Client: The target is a UPF0033 domain-containing protein from Bacillales.

Target sequence: MADMVVDTKGLACPMPIVKAKKAMDGMQSGQTMEVLSTDKGSLNDFTAWVKQTGNELVSHEVENGVYKFLVKKL

Starting nanobody, numbered sequentially along the chain: QLQLVESGGGLVQPGGSLRLSCAASGFKLGHHTTAWVRQPHGKGLEYIATIFPGGPFIWYSDSVKGRFTISRDNAKNTLYLQMNSLKPEDTAMYYCAKTDGAGFSGDLGGYKGQGTQVTVSS

Structure prediction before any mutation:
């Protein structure tokens, strides 16, 4: 299970990333968070964000327009 | 007091370039998520570029990606927006904003400056 849940449903880009970044700043290496988003650009944004910051997008799923990202702080 | 002052706007022909500046005081830009947002006359606010503390990730809206570049000079505490290949639809009031922890100004109390007008017209 994720160590933290960040709910960004209803928010448009870039706000899902903005809120996820703020939550990650409070995490320790090895911890995970689940980010919920309804913004269609989120998969591309989260994929680029974790890659460029040296973190990990462990998995994602999409159900009924809701993206669920599992992000691990490295 | 926290203050953001935008400058560098003006009238430019389509295809032209402008560089906007945002001088910040009362806080260090490099410690906060900051952004350029714009508001076309009579329309809502649109985030166009966001820069995060520590980099390297930078977010751009699809409407400006490849044409605009956000940058930050921490020593001068100044945020920049280089705008190239300008189009009439880029005409708007441009604001810089401090966006970390709060929503954009007008919904959750984020800080923005008073803006600088950019007009792209033949």
């Amino acid at each position: 299970m994720a160590d933290m849940v960040v709910d960004t449903k209803g928010l448009a880009c870039p706000m899902p990333i903005v809120k996820a970044k703020k939550a990650m700043d409070g995490m320790q290496s090895g911890q995970t968070m689940e980010v919920l988003s309804t913004d269609k650009g989120s998969l591309n944004d989260f994929t680029a964000w974790v890659k460029q910051t040296g973190n990990e997008l462990v998995s994602h799923e999409v159900e009924n327009g809701v993206y669920k990202f599992l992000v691990k702080k490295l | 007091q926290l203050q953001l002052v935008e400058s560098g706007g003006g009238l430019v022909q389509p295809g032209g370039s402008l560089r906007l500046s945002c001088a910040a005081s009362g806080f260090k830009l490099g410690h906060h998520t900051t952004a350029w947002v714009r508001q076309p006359h009579g329309k809502g606010l649109e985030y166009i570029a966001t820069i995060f503390p520590g980099g390297p990730f930078i977010w751009y809206s699809d409407s400006v990606k490849g044409r605009f570049t956000i940058s930050r000079d921490n020593a001068k505490n100044t945020l920049y927006l280089q705008m190239n290949s300008l189009k009439p639809e880029d005409t708007a009031m441009y604001y810089c904003a401090k966006t970390d922890g709060a929503g954009f100004s007008g919904d959750l109390g984020g800080y923005k400056g008073q803006g600088t007008q950019v007009t792209v017209s033949s």

Consultant: Every structure and every change in binding discussed here is a computed prediction, not an experimental observation.

Client: What happens with aspartate in place of the binder's Phe104?

Consultant: Predicted affinity is about the same, so the starting design remains our reference for comparison. Phe104 has no lasting contact with the target, whereas the aspartate forms a salt bridge with the target's Lys19. The attraction may only just repay the cost of drawing both charges away from water.

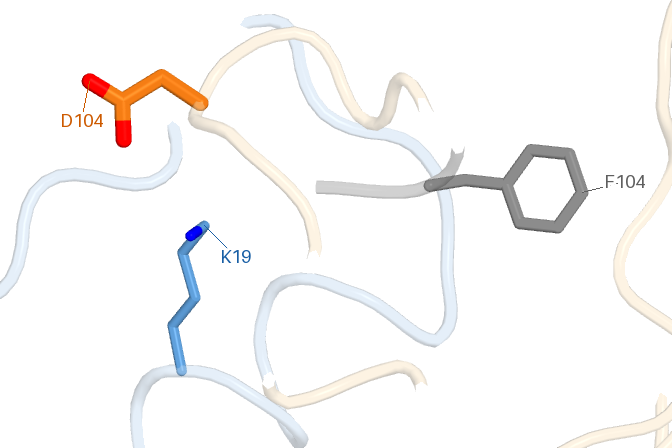
Aspartate in place of Phe104 near target Lys19, with the old binder laid onto the new pose, the old side chain gray, the new one orange and the target blue. The close-ups each come from a single predicted structure, whose polar contacts are dashed; the discussion ignores those that don't recur across predictions.

Client: And glutamate in place of the binder's Phe57?

Consultant: That variant ranks far worse. Phe57 rests against the target's Ile17, Ala48 and Trp49, a nonpolar patch on its helices. With glutamate there is no reliable bound arrangement to inspect, but a charged group is probably a poor substitute for a ring on such a surface.

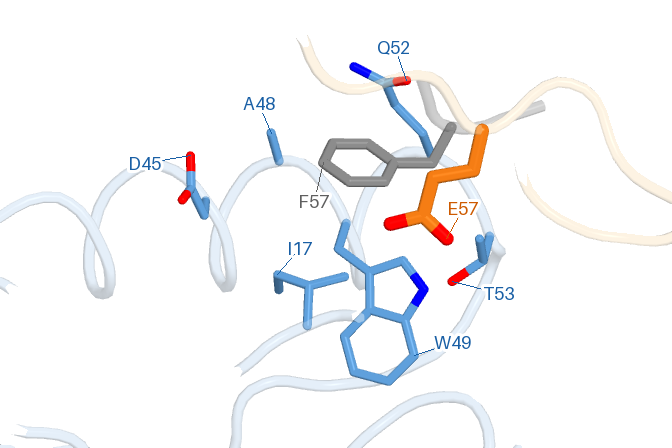
Glutamate in place of Phe57, laid onto the earlier pose near target Ile17, Ala48 and Trp49.

Client: Suppose the binder has valine in place of Thr50, methionine in place of Thr99 and tyrosine in place of Gly101.

Consultant: The ranking hardly moves, and the reference stays. The original residues only graze the target. Now Val50 meets the target's Pro14, Met99 its Met15 and Val18, and Tyr101 its Lys22, while the binder's Phe104 also settles against Met15 and Val18. More contact does not automatically make a better design.

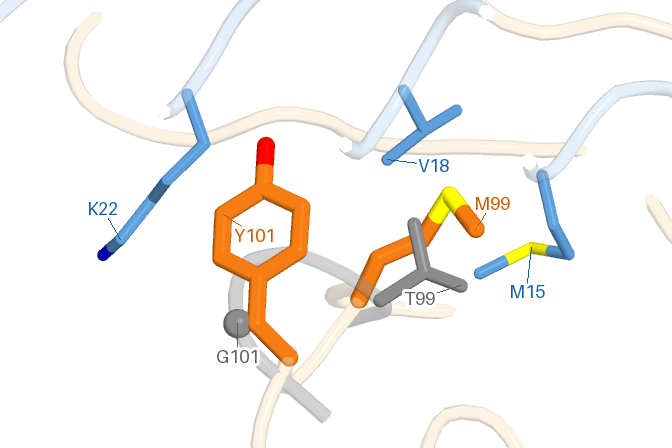
Methionine in place of Thr99 and tyrosine in place of Gly101, with target Met15, Val18 and Lys22.

Client: What about phenylalanine in place of Thr33, serine in place of Pro56 and aspartate in place of Gly106?

Consultant: Predicted affinity rises, and this variant becomes the reference. Thr33 reaches only the target's Val18, while Phe33 spans Val18, Lys21 and Lys22. Lysine has a long hydrocarbon stem that can support a ring. Ser56 trades proline's packing against target Gln52 and Thr53 for faint contact with Lys21 and Thr53, and position 106 has no steady partner either way.

Elsewhere, the binder's Phe52, Phe57 and Trp59 gain target Trp49, Gln52 and Ile17, respectively. The new ring is a plausible contributor, but the three replacements arrive together.

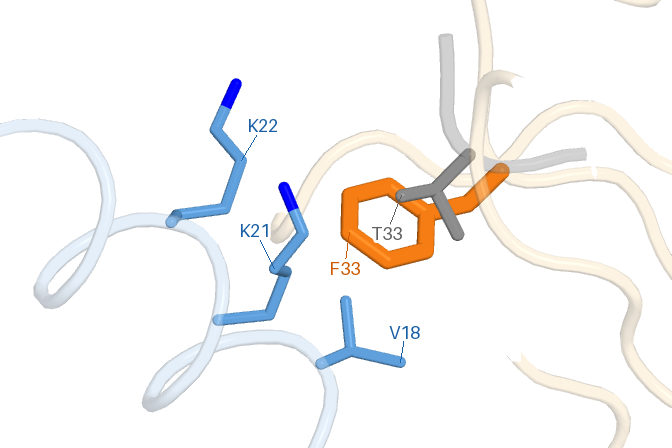
Phenylalanine in place of Thr33, with target Val18, Lys21 and Lys22.

Client: What does valine in place of that Phe33 do?

Consultant: The modelled interface deteriorates, so phenylalanine stays. Valine keeps the target's Lys21 but loses Val18 and Lys22. The binder's Pro53 picks up Lys21, while its Trp59 loses target Ile17. This single replacement suggests that a small nonpolar side chain lacks the reach needed here.

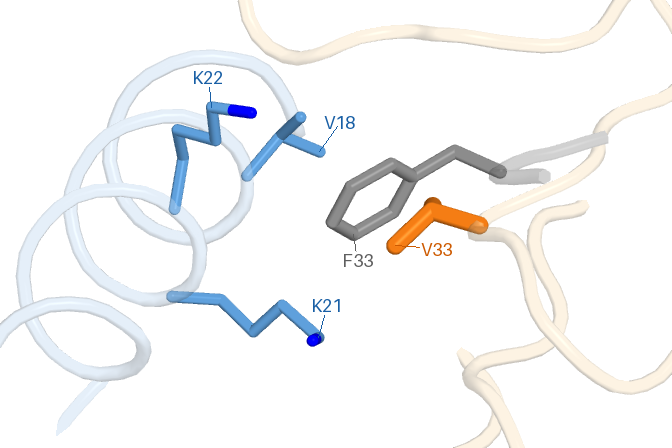
Valine in place of Phe33, with target Val18, Lys21 and Lys22.

Client: How about isoleucine in place of Phe52, lysine in place of Trp59 and methionine in place of Gly103?

Consultant: There is a large predicted loss, and the variant cannot be placed on the target with confidence. In the reference, Phe52 covers target Ile17, Val18, Lys21 and Trp49. Trp59 lies against target Cys13, Pro14 and Ile17 and hydrogen-bonds to Asp45, while Gly103 only brushes target Met15. Removing two well-engaged rings is the likely cause, though their shares cannot be separated.

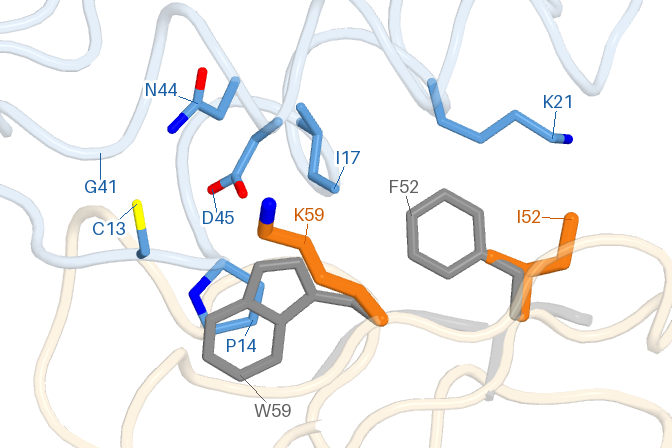
Lysine in place of Trp59 and isoleucine in place of Phe52, laid onto the earlier pose near target Pro14, Ile17, Lys21 and Asp45.

Client: What does aspartate in place of Phe104 do in the current reference?

Consultant: Predicted binding is stronger, and the replacement is carried forward. Here Phe104 lies against the target's Met15 and the aspartate has no stable partner, so the contacts do not explain the gain. The same replacement makes little difference in the starting design, which suggests that its effect depends on the surrounding sequence.

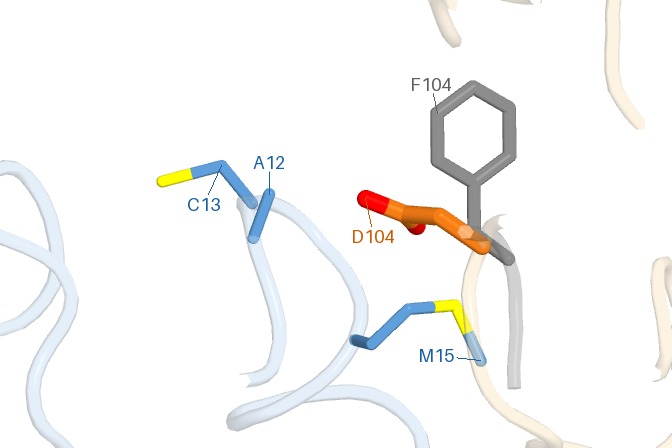
Aspartate in place of Phe104, with target Ala12, Cys13 and Met15.

Client: And serine in place of the binder's Ala102?

Consultant: It ranks about level with the reference and is not kept. Alanine skims the target's Met15 and Lys19, and serine makes no persistent contact, so there seems to be little to lose.

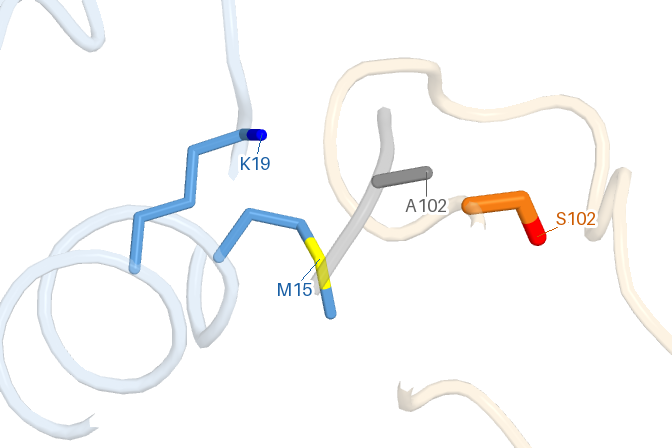
Serine in place of Ala102, with target Met15 and Lys19.

Client: What comes of aspartate in place of His32, serine in place of Gly103 and glycine in place of Leu108?

Consultant: The modelled interface improves, making this the reference. Position 103 goes from a glancing contact with the target's Lys19 to a backbone hydrogen bond with it. Gly108 lightly touches target Met15 and Lys19, where leucine has no steady contact, and position 32 has no partner before or after. The binder's Phe33 gives up target Lys22. The new bond or a change in loop shape may help, but no single replacement can take the credit.

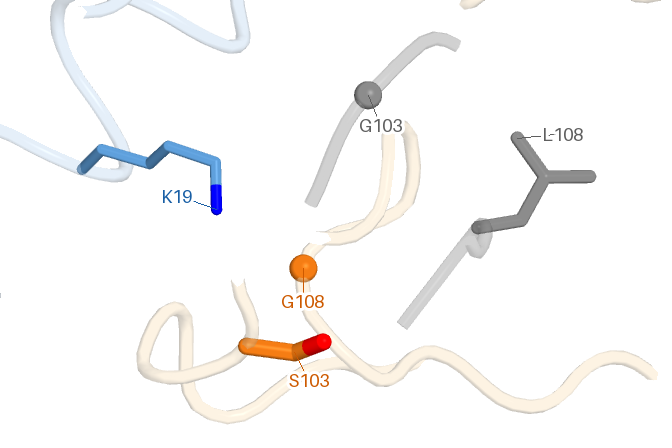
Serine in place of Gly103 and glycine in place of Leu108 near target Lys19, with the old binder laid onto the new pose.

Client: What about threonine in place of Ser56?

Consultant: Predicted affinity holds steady, and serine stays. Both side chains graze the target's Lys21 and Thr53, and threonine also brushes Gln52. Its extra methyl group apparently buries too little surface to matter.

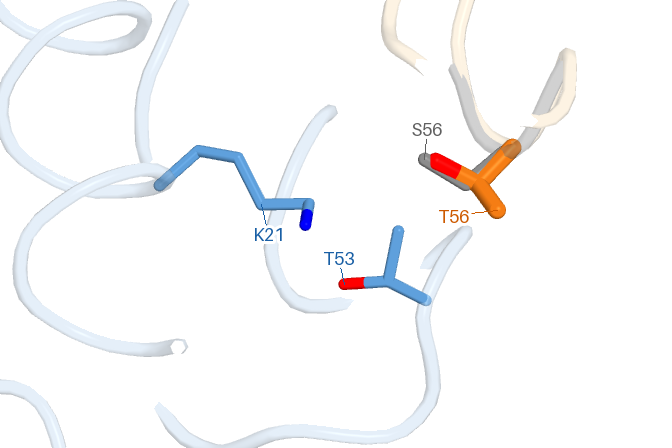
Threonine in place of Ser56, with target Lys21 and Thr53.

Client: Take tryptophan in place of Phe33, histidine in place of Phe57 and serine in place of Asp104.

Consultant: Predicted affinity falls sharply, and no trustworthy complex emerges. In the reference, Phe33 sits on target Val18 and Lys21, Phe57 covers target Ile17, Ala48, Trp49 and Gln52, and Asp104 just reaches target Lys19. Tryptophan may be too bulky or histidine too polar, but this variant cannot tell us which replacement is responsible.

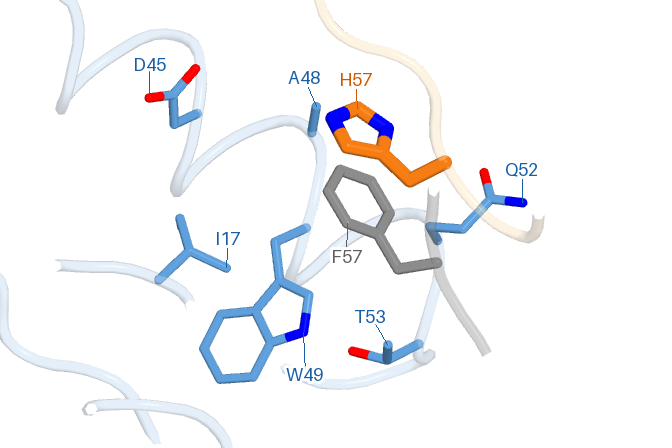
Histidine in place of Phe57, with target Ile17, Ala48, Trp49 and Gln52.

Client: And methionine in place of Phe33, on its own?

Consultant: It ranks far worse. Methionine meets the same target residues, Val18 and Lys21, and elsewhere the binder's Asp106 loses the contact it has in the reference with target Leu11. That hardly explains so large a drop. A flat, rigid ring may fit this helix surface in a way that a flexible chain cannot.

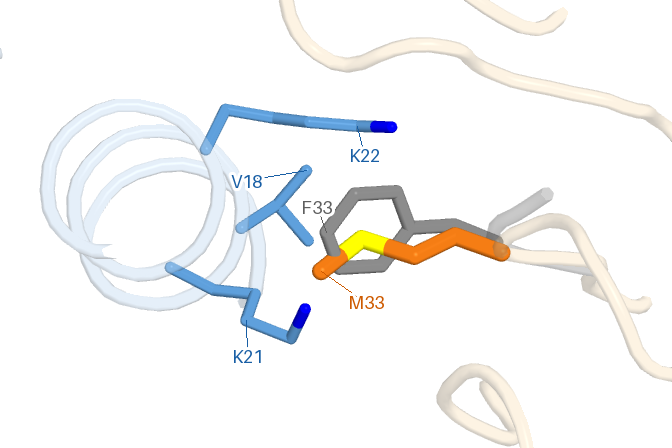
Methionine in place of Phe33, with target Val18, Lys21 and Lys22.

Client: How does serine in place of Ala102 fare against this reference?

Consultant: There is no clear predicted gain or loss, so alanine remains. It now rests against the target's Lys22, whereas serine only skims Lys19 and Lys22. The contact between binder Asp106 and target Leu11 disappears here too, so losing it is unlikely to be the main problem with methionine at 33.

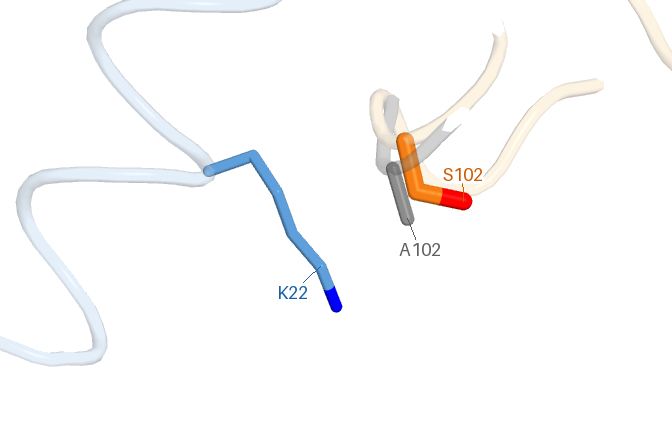
Serine in place of Ala102, with target Lys22.

Client: What about tyrosine in place of Phe33, serine in place of Asp104 and aspartate in place of Gly110?

Consultant: Predicted binding is much weaker. Tyr33 stays against the target's Val18 and hydrogen-bonds to its backbone, but loses Lys21. Ser104 drops a faint contact with target Lys19, and position 110 has no steady partner in either form. The binder's Gly101 gains a backbone hydrogen bond to Lys19, while its Phe52 and Asp106 lose target Trp49 and Leu11, respectively. Accommodating the hydroxyl may disturb the packing, although the other replacements could also contribute.

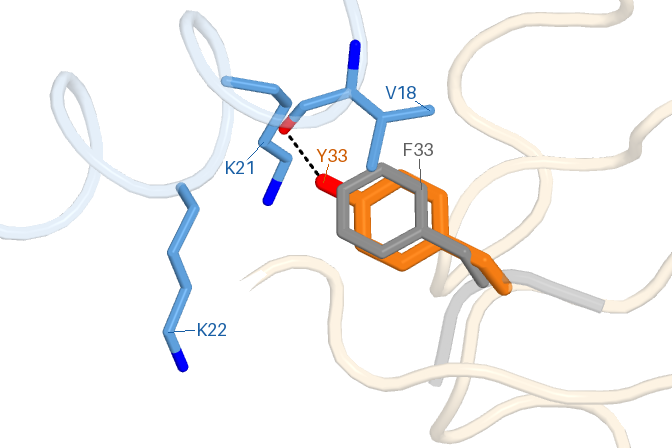
Tyrosine in place of Phe33, with target Val18, Lys21 and Lys22.

Client: And methionine in place of Phe33, asparagine in place of Trp59 and glutamine in place of Asp104?

Consultant: The result is a large predicted loss, with no dependable picture of the new contacts. Methionine at 33 is already costly alone. Asparagine is probably too small to cover the target's Cys13, Pro14 and Ile17 while reaching Asp45 as Trp59 does, but its own effect is not isolated. Neither is that of replacing Asp104, which only grazes target Lys19.

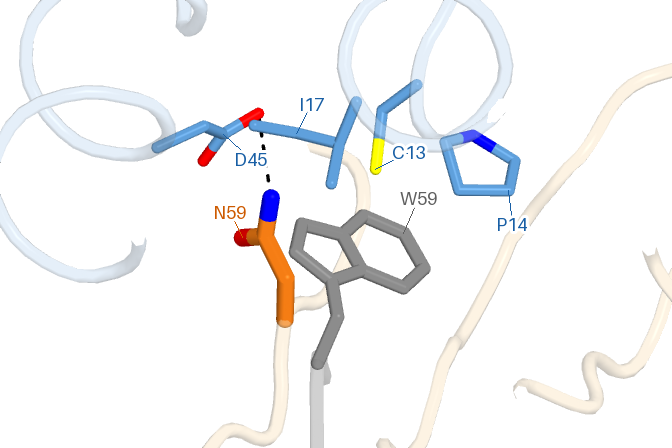
Asparagine in place of Trp59, with target Cys13, Pro14, Ile17 and Asp45.

Client: Suppose there is glycine in place of Asp100, isoleucine in place of Asp106 and aspartate in place of Gly108.

Consultant: Predicted affinity falls, and the reference stands. None of the new residues holds a contact. Asp106's packing against target Leu11 goes, as do the light touches of Asp100 on target Lys22 and Gly108 on target Met15 and Lys19. The binder's Ser103 also loses its backbone bond to Lys19. Target Lys22 gains packing from Phe33 and a salt bridge from Asp104, but these apparently do not make up for the losses along the loop.

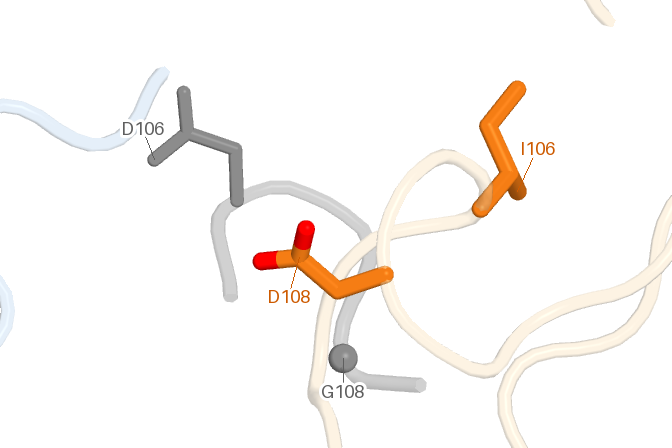
Isoleucine in place of Asp106 and aspartate in place of Gly108, with the old binder laid onto the new pose and no target residue close enough to draw.

Client: How about leucine in place of Phe57, lysine in place of Trp59 and valine in place of Asp106?

Consultant: The modelled interface deteriorates severely, leaving no credible bound arrangement. In the reference, Phe57 covers target Ile17, Ala48, Trp49 and Gln52; Trp59 engages target Cys13, Pro14, Ile17 and Asp45; and Asp106 meets target Leu11. Lysine could in principle pair with Asp45, but it lacks tryptophan's broad face. Losing both rings is the likeliest explanation, though none of the replacements is isolated.

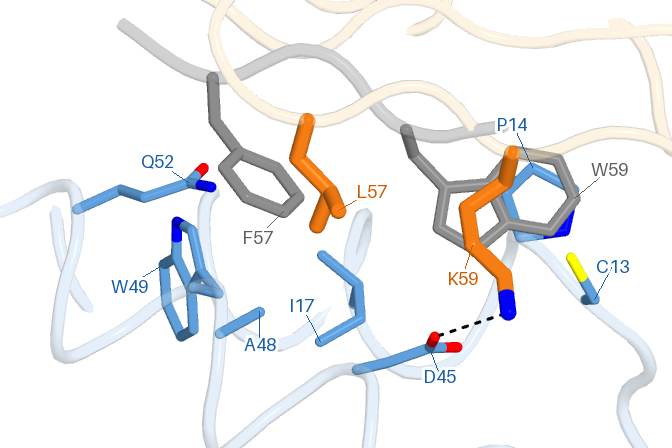
Lysine in place of Trp59 and leucine in place of Phe57, with target Pro14, Ile17, Asp45 and Trp49.

Client: What about glutamine in place of Ser103, glutamate in place of Asp104 and valine in place of Gly108?

Consultant: This variant ranks about the same and is not adopted. The backbone bond from 103 to target Lys19 fades to a slight contact, Glu104 brushes Lys19 just as aspartate does, and Val108 has no regular partner. That hydrogen bond therefore seems dispensable, at least in this combination.

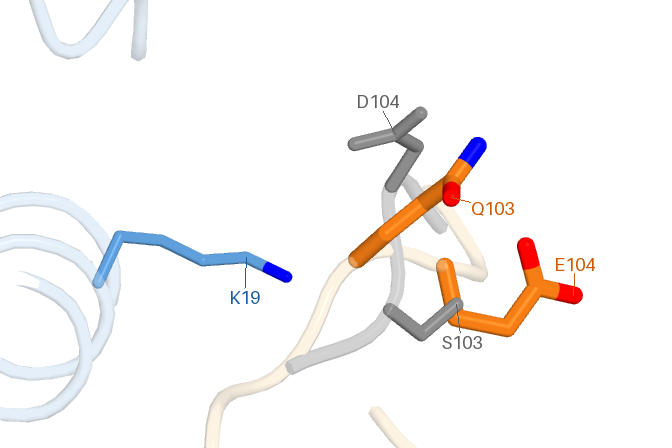
Glutamine in place of Ser103 and glutamate in place of Asp104, with target Lys19.

Client: So which design comes out on top?

Consultant: The current reference, which ranks far better than the start and has a confidently predicted interface. It carries Asp32, Phe33, Ser56, Ser103, Asp104, Asp106 and Gly108.

Final sequence: QLQLVESGGGLVQPGGSLRLSCAASGFKLGHDFTAWVRQPHGKGLEYIATIFPGGSFIWYSDSVKGRFTISRDNAKNTLYLQMNSLKPEDTAMYYCAKTDGASDSDDGGGYKGQGTQVTVSS

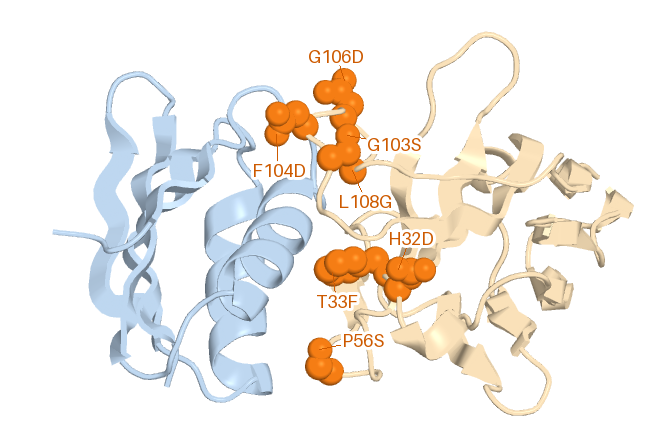
The whole final complex, with the target pale blue, the binder pale orange and the side chains that differ from the start as orange spheres.

Client: What does this target want from a binder?

Consultant: The predictions favor a cluster of aromatic side chains. The binder's Phe33 lies on target Val18 and Lys21, and its Tyr47 on target Pro14 and Met15. Its Phe52 and Phe57 cover the surface around target Ile17 and Trp49, and its Trp59 combines packing around target Pro14 with a hydrogen bond to Asp45. Single replacements support phenylalanine at 33 and 57, the evidence for 52 and 59 comes from combined changes, and Tyr47 is untested.

The binder's long loop is more tolerant, and small or polar residues suit it. Ala102 meets target Lys22, Ser103 and Ser105 make backbone hydrogen bonds to target Lys19, and Asp106 rests against target Leu11. The predictions argue against valine or methionine at 33, a negative charge at 57, and trading the central rings for smaller or more polar groups. They also give no reason to count an added salt bridge or hydrogen bond as a gain in itself.